The target was the regulatory protein RecX from unclassified Queuovirinae, possibly a single domain of it: MFKTSRDSILYFANQPAGYIAVRKFLKEDVQSALDKMERQGFIKKEYENLSEICYKATRHGKAEFITLQIKRRLALGWDVSKLEAELSLLSTDRIK

The starting minibinder was: GPATDEEFEQVLRLMDRLFEIVAKKPSKKNRELLGKAFLILIAANEKMGGKEAIEQIRELIKAA

Computed backbone of the complex, before any changes:
């Protein structure tokens, strides 16, 4: 289960369009989590305007989300082999 | 109570469909629907039941 605002932010920020934080729906605790996660290097602002701020996951944010998914699926007794392979690729993926 | 694990997996599958729709049609309306979907996802972990969360995400998909 994605139990915190952080978990949900990671989920959205890892989508192709990213996490679109619509200002009129943006809660204070979510704003605090976004600021913290940006400082930690898990997400980065892609753009912002009067209506919304768009965040996308960094490489570290992608690895963190996969780790979250692995922990959740293991607790449910579900297969994690695809996720483990994906995490390994992020650890060893080098552009030459 | 909070969503069961099976209900939450269904929520995530519906969310994936919504993400696909919004990626194809990233209108202001559709981006706001994602904002509402985020609130539903958080609520599903607190007081909103899993069945209610599923139904609300389905309504967003219809509106997209």
């Amino acid at each position: 289960m994605f139990k915190t605002s952080r978990d949900s932010i990671l989920y959205f920020a890892n989508q192709p369009a990213g996490y679109i934080a619509v200002r009129k729906f943006l809660k204070e605790d979510v704003q605090s989590a976004l600021d913290k996660m940006e400082r930690q290097g898990f997400i980065k602002k892609e753009y912002e305007n009067l209506s919304e701020i768009c965040y996308k996951a960094t490489r570290h944010g992608k690895a963190e989300f996969i780790t979250l998914q692995i922990k959740r699926r293991l607790a449910l007794g579900w297969d994690v082999s695809k996720l483990e392979a994906e995490l390994s690729l992020l650890s060893t993926d080098r552009i030459k | 109570g909070p969503a069961t694990d099976e209900e939450f997996e269904q929520v995530l599958r519906l969310m994936d469909r919504l993400f696909e729709i919004v990626a194809k049609k990233p209108s202001k309306k559709n981006r706001e629907l994602l904002g509402k979907a985020f609130l539903i996802l958080i609520a599903a972990n607190e007081k909103m039941g899993g069945k209610e969360a599923i139904e609300q995400i389905r309504e967003l998909i219809k509106a997209a």

Every structure and every effect on binding described here was a computational prediction, not a measurement.

Once L41F was introduced into the binder's second helix, the predicted interaction stayed about the same. Leucine had rested against target S8, Y11 and F12. Phenylalanine kept those neighbors and reached target F2, while binder L34 settled against target F12. The site apparently had room for a ring without rewarding it, and the starting design remained the current lead.

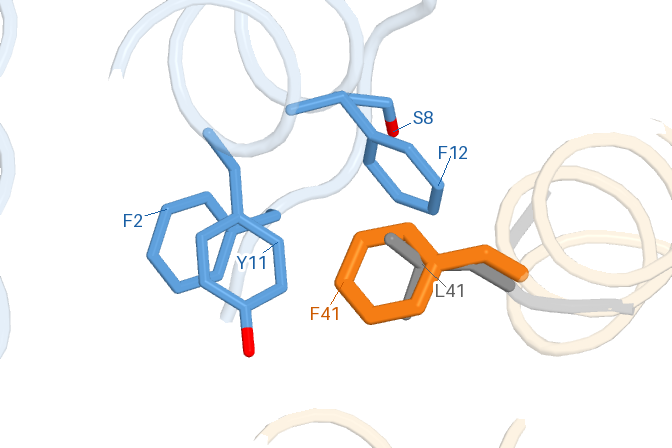
L41F beside target F2, S8, Y11 and F12, with the old side chain in gray, the new one in orange and target residues in blue. In every panel, a dashed line is a polar contact in that particular model; some don't hold up in repeat predictions, and the text doesn't count them.

For K36F with L39D, the model expected binding to fall sharply. In the current lead, both second-helix residues lay against target F25, and L39 also met target K27. The variant could not be placed reliably. A carboxylate beside an aromatic ring may have been costly, but neither substitution was tested alone.

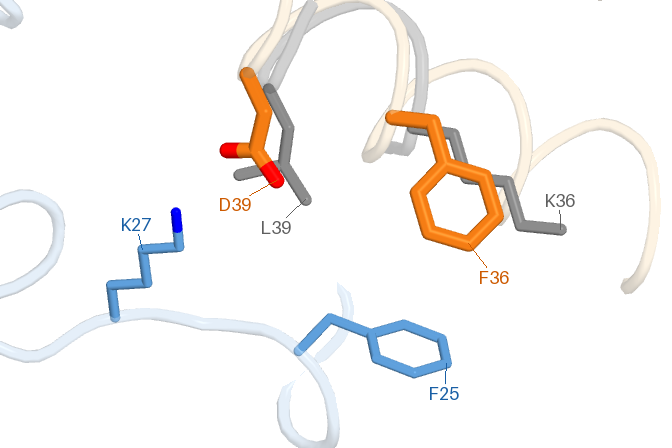
K36F and L39D with target F25 and K27.

With M15N in the first helix, the binder roughly matched the current lead in predicted binding. Methionine had contacted target Y11 and F12; asparagine kept both and hydrogen-bonded to Y11. Binder F19 traded target Y11 for A17, and binder L41 reached target F2. The new bond may have offset the loss of hydrophobic surface. The substitution was not kept.

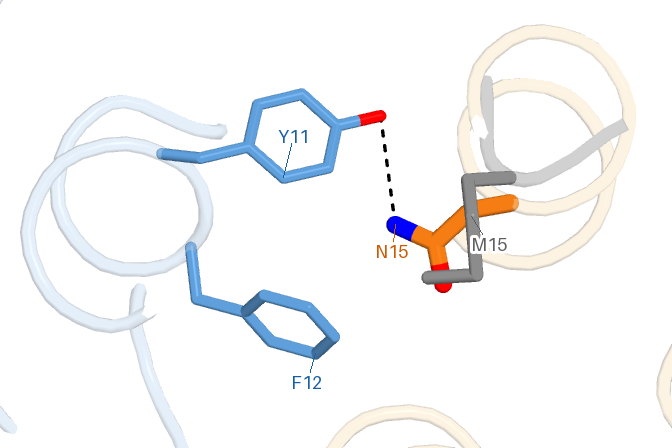
M15N with target Y11 and F12.

Scoring of F38W placed its predicted binding far below the current lead. From the second helix, phenylalanine had nestled among target S8, I9, F12, Y19 and V30. With tryptophan, no dependable binding arrangement emerged, suggesting that this largely hydrophobic pocket could not accept the bigger ring.

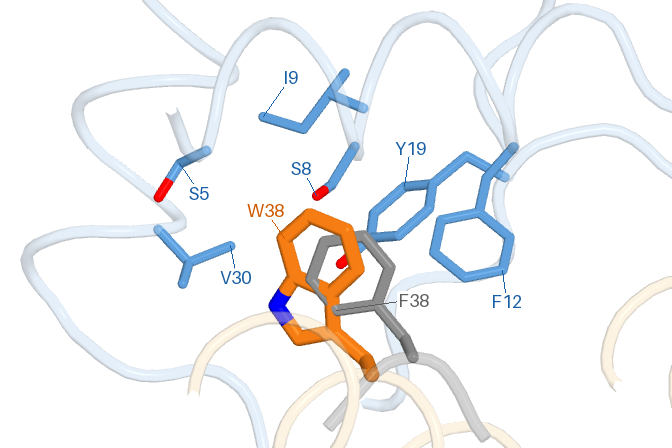
F38W among target S5, S8, I9, F12, Y19 and V30.

The model estimated that L34I left binding essentially unchanged. This second-helix leucine had only grazed target F12 and I20. Isoleucine sat more firmly against F12, as did binder A37, and binder I42 met target S5. Either aliphatic shape seemed acceptable, and the current lead was retained.

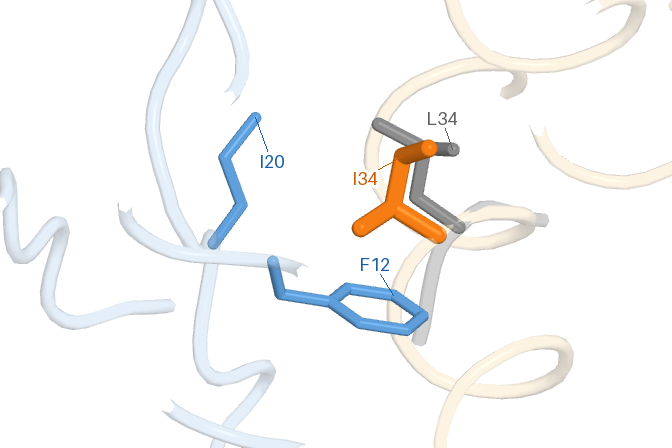
L34I with target F12 and I20.

As I read the prediction, E9R with A37D was a large loss for binding. First-helix E9 had formed a salt bridge with target R72 and leaned on target W78, while second-helix A37 just brushed target F12. The variant had no trustworthy placement. Repulsion between arginines or a charge pressed against F12 could each have been responsible.

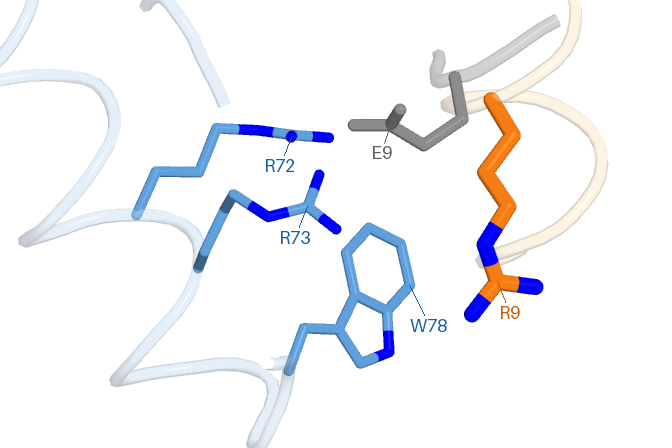
E9R laid onto the earlier design's pose, with target R72, R73 and W78.

Once F19M was introduced into the first helix, the modelled interaction weakened greatly. Methionine touched target Y11, F12 and Q15, just as phenylalanine had. Elsewhere, the salt bridge from binder E32 to target K24 disappeared, but the contacts did not clearly explain so large a drop.

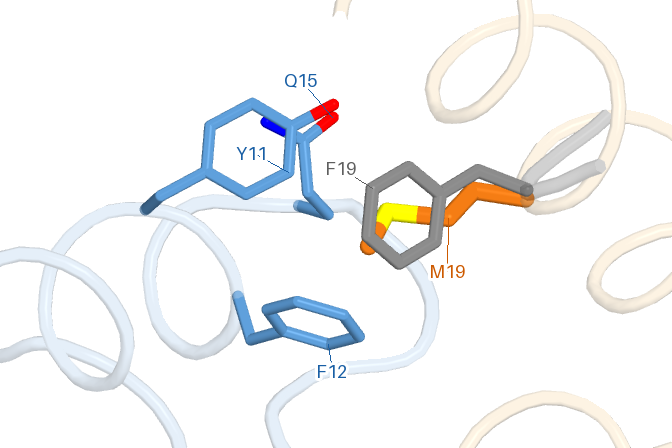
F19M with target Y11, F12 and Q15.

For E9W with E32K, binding was expected to fall steeply. Binder W9 lay against target R73 and W78 but gave up the salt bridge to R72. On the second helix, K32 lost the bridge to target K24 and found no lasting partner. Binder I42 reached target S5, and binder E46 came near the similarly charged target D29. Poorer charge pairing was a plausible cause, though the two substitutions could not be separated.

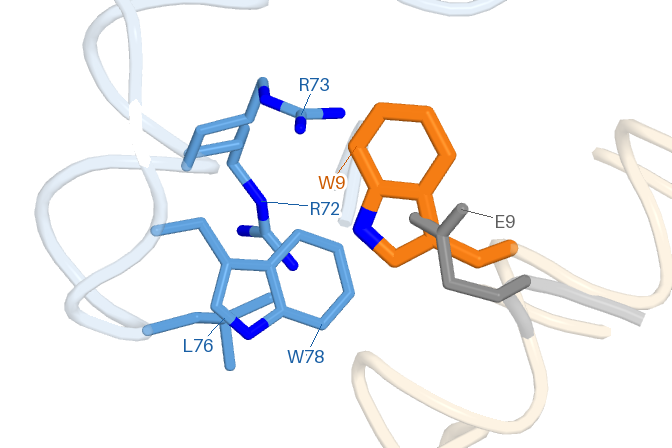
E9W with target R72, R73, L76 and W78.

With L39S in place, the binder was predicted to underperform the current lead by a wide margin. Leucine had covered target F25 and K27, whereas the small, polar serine held no consistent contact. This single substitution pointed to a need for hydrophobic bulk here, and suggested that L39D could have contributed to the earlier loss.

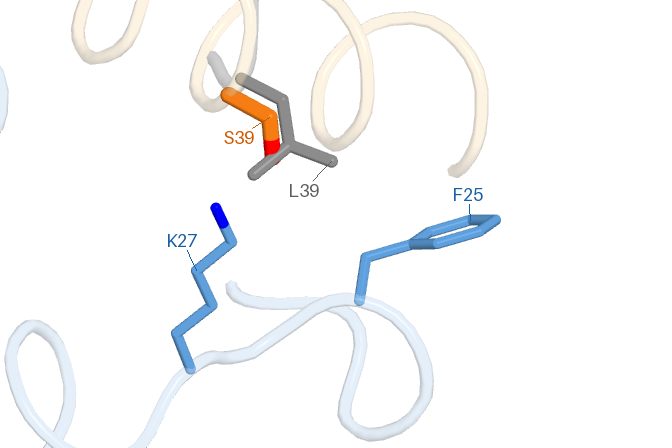
L39S with target F25 and K27.

Scoring of D16W put it below the current lead in computed binding. The first-helix aspartate had hydrogen-bonded to target Y11. Tryptophan rested on target Q15 instead, and binder I42 gained contact with target S5. The added packing apparently did not make up for the lost polar interaction.

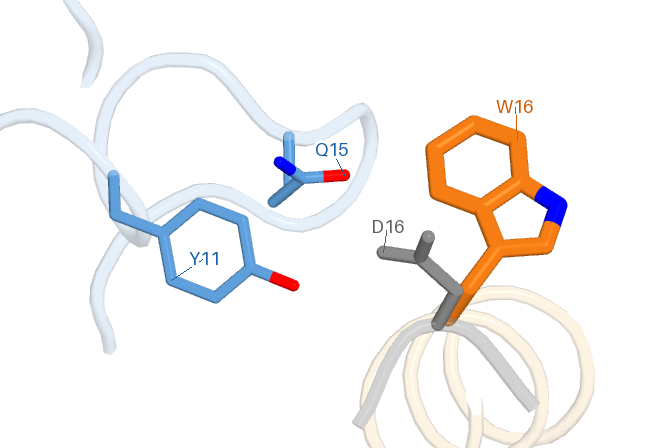
D16W with target Y11 and Q15.

The model estimated that E32I did not appreciably change binding. Glutamate's salt bridge to target K24 gave way to a hydrophobic contact between isoleucine and target F25. The bridge thus seemed replaceable, and the substitution was not kept.

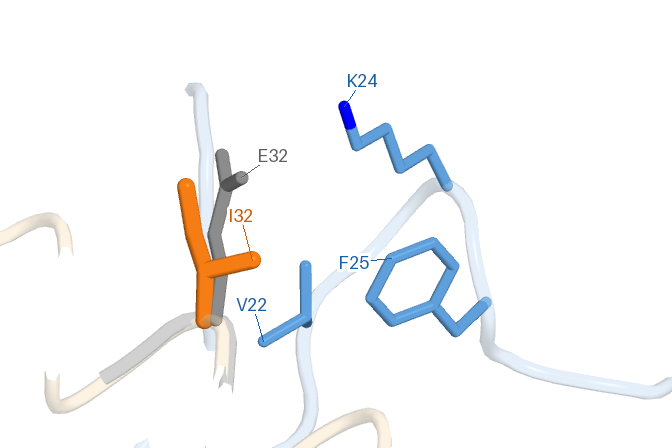
E32I with target V22, K24 and F25.

On my reading of the model, R31F with F38Y was a heavy loss for binding. Second-helix R31 had touched target I20 and formed a salt bridge with target E52, while binder F38 filled its pocket. The variant could not be positioned with any certainty. The lost bridge or a hydroxyl forced into the pocket might explain this.

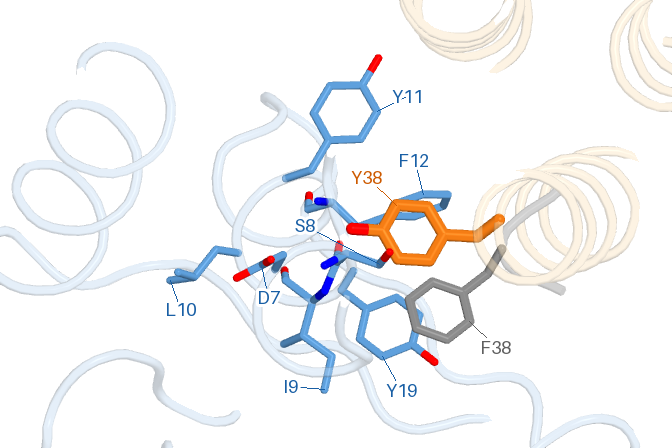
F38Y laid onto the earlier design's pose, with target S8, I9, Y11, F12 and Y19.

Once A37Y was introduced, the predicted interaction weakened severely. Alanine had sat at the edge of target F12, and with tyrosine no reliable complex emerged. There was probably too little room for a large side chain.

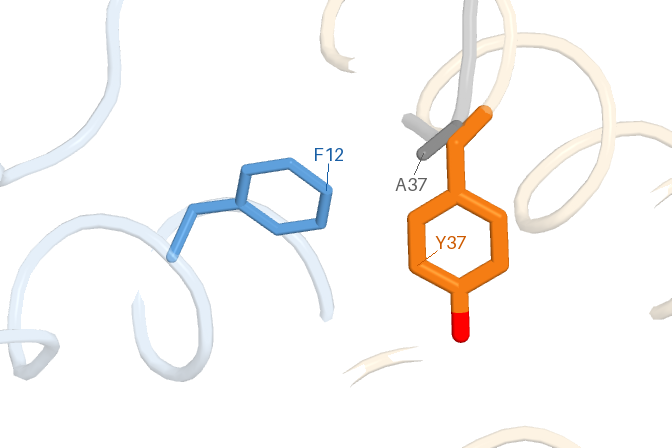
A37Y with target F12.

For F19N, the model expected binding to rise, and this design became the current lead. Asparagine kept phenylalanine's contacts with target F12 and Q15 but let go of Y11. Binder D16 gained a backbone hydrogen bond with target Y11, and binder L34 and A37 closed on target I20 and F12, respectively. Meanwhile, binder R31 left target I20 and binder L41 left target Y11. Since methionine had fared so poorly, removing the ring was not sufficient; a short polar side chain may have let the helices settle more favorably.

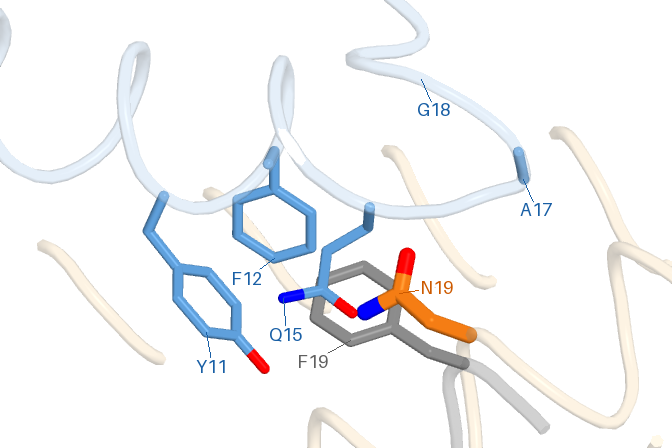
F19N with target Y11, F12, Q15, A17 and G18.

With E32R and A44L added to the second helix, the binder outperformed the current lead in predicted binding and took its place. Arginine lay against target F25, although it put a positive charge near target K24, glutamate's former partner. Leucine lightly brushed target M1, where alanine had made no stable contact, and binder F8 reached target R72. Extra packing may have outweighed the repulsion, but neither substitution could be credited alone.

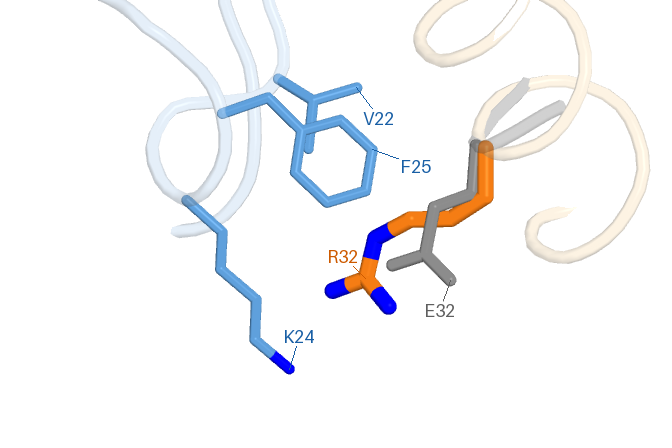
E32R with target V22, K24 and F25.

Scoring of D16V with L41M left predicted binding far below the current lead. Valine touched target Y11 but lost aspartate's hydrogen bonds to Y11 and Q15. Methionine kept target F12 while losing F2 and S8. Binder L12 gained target F12 and binder N19 bonded to the backbone of target A17, but binder D5, F8 and E9 lost their links to target L76, R72 and R73, respectively. The missing hydrogen bonds echoed D16W, though L41M may have shared the blame.

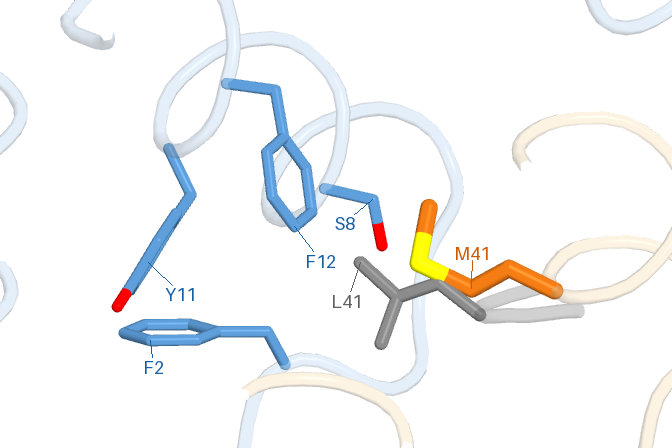
L41M with target F2, S8, Y11 and F12.

The best design carried F19N, E32R and A44L, had a confidently modelled interface, and was predicted to bind far better than the start: GPATDEEFEQVLRLMDRLNEIVAKKPSKKNRRLLGKAFLILIALNEKMGGKEAIEQIRELIKAA

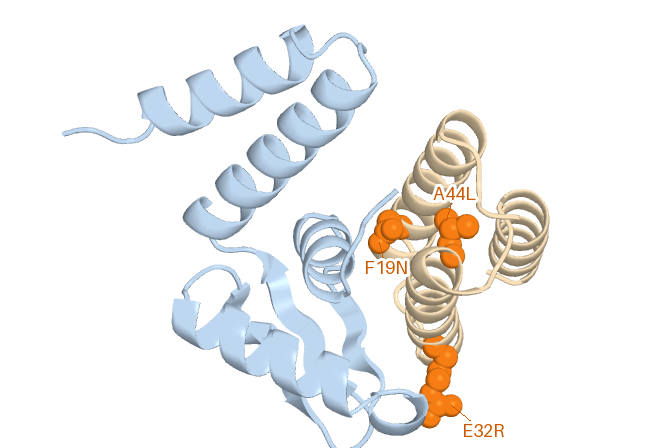
The final complex, with the target in pale blue, the binder in pale orange, and binder N19, R32 and L44 as orange spheres.

Overall, the predictions favored two helices gathered around target Y11 and F12. On the binder's second helix, they favored phenylalanine at 38 in the pocket of target S8, I9, F12, Y19 and V30, leucine at 39 against target F25, and a small residue at 37. Binder positions 34 and 41 tolerated isoleucine and phenylalanine, respectively, and position 32 could exchange its salt bridge for contact with target F25.

On the first helix, they favored aspartate at 16 bonding to target Y11 and Q15, and asparagine at 19 over phenylalanine. Binder F8, L12 and M15 covered target M1, F2, Y11 and F12, with asparagine also acceptable at 15. The salt bridges from binder E9 to target R72 and R73, and from binder R31 to target E52, looked worth preserving, although those binder residues were only changed in paired substitutions. The predictions argued most clearly against added bulk at 37 or 38, a small polar residue at 39, methionine at 19, and a hydrophobic replacement at 16.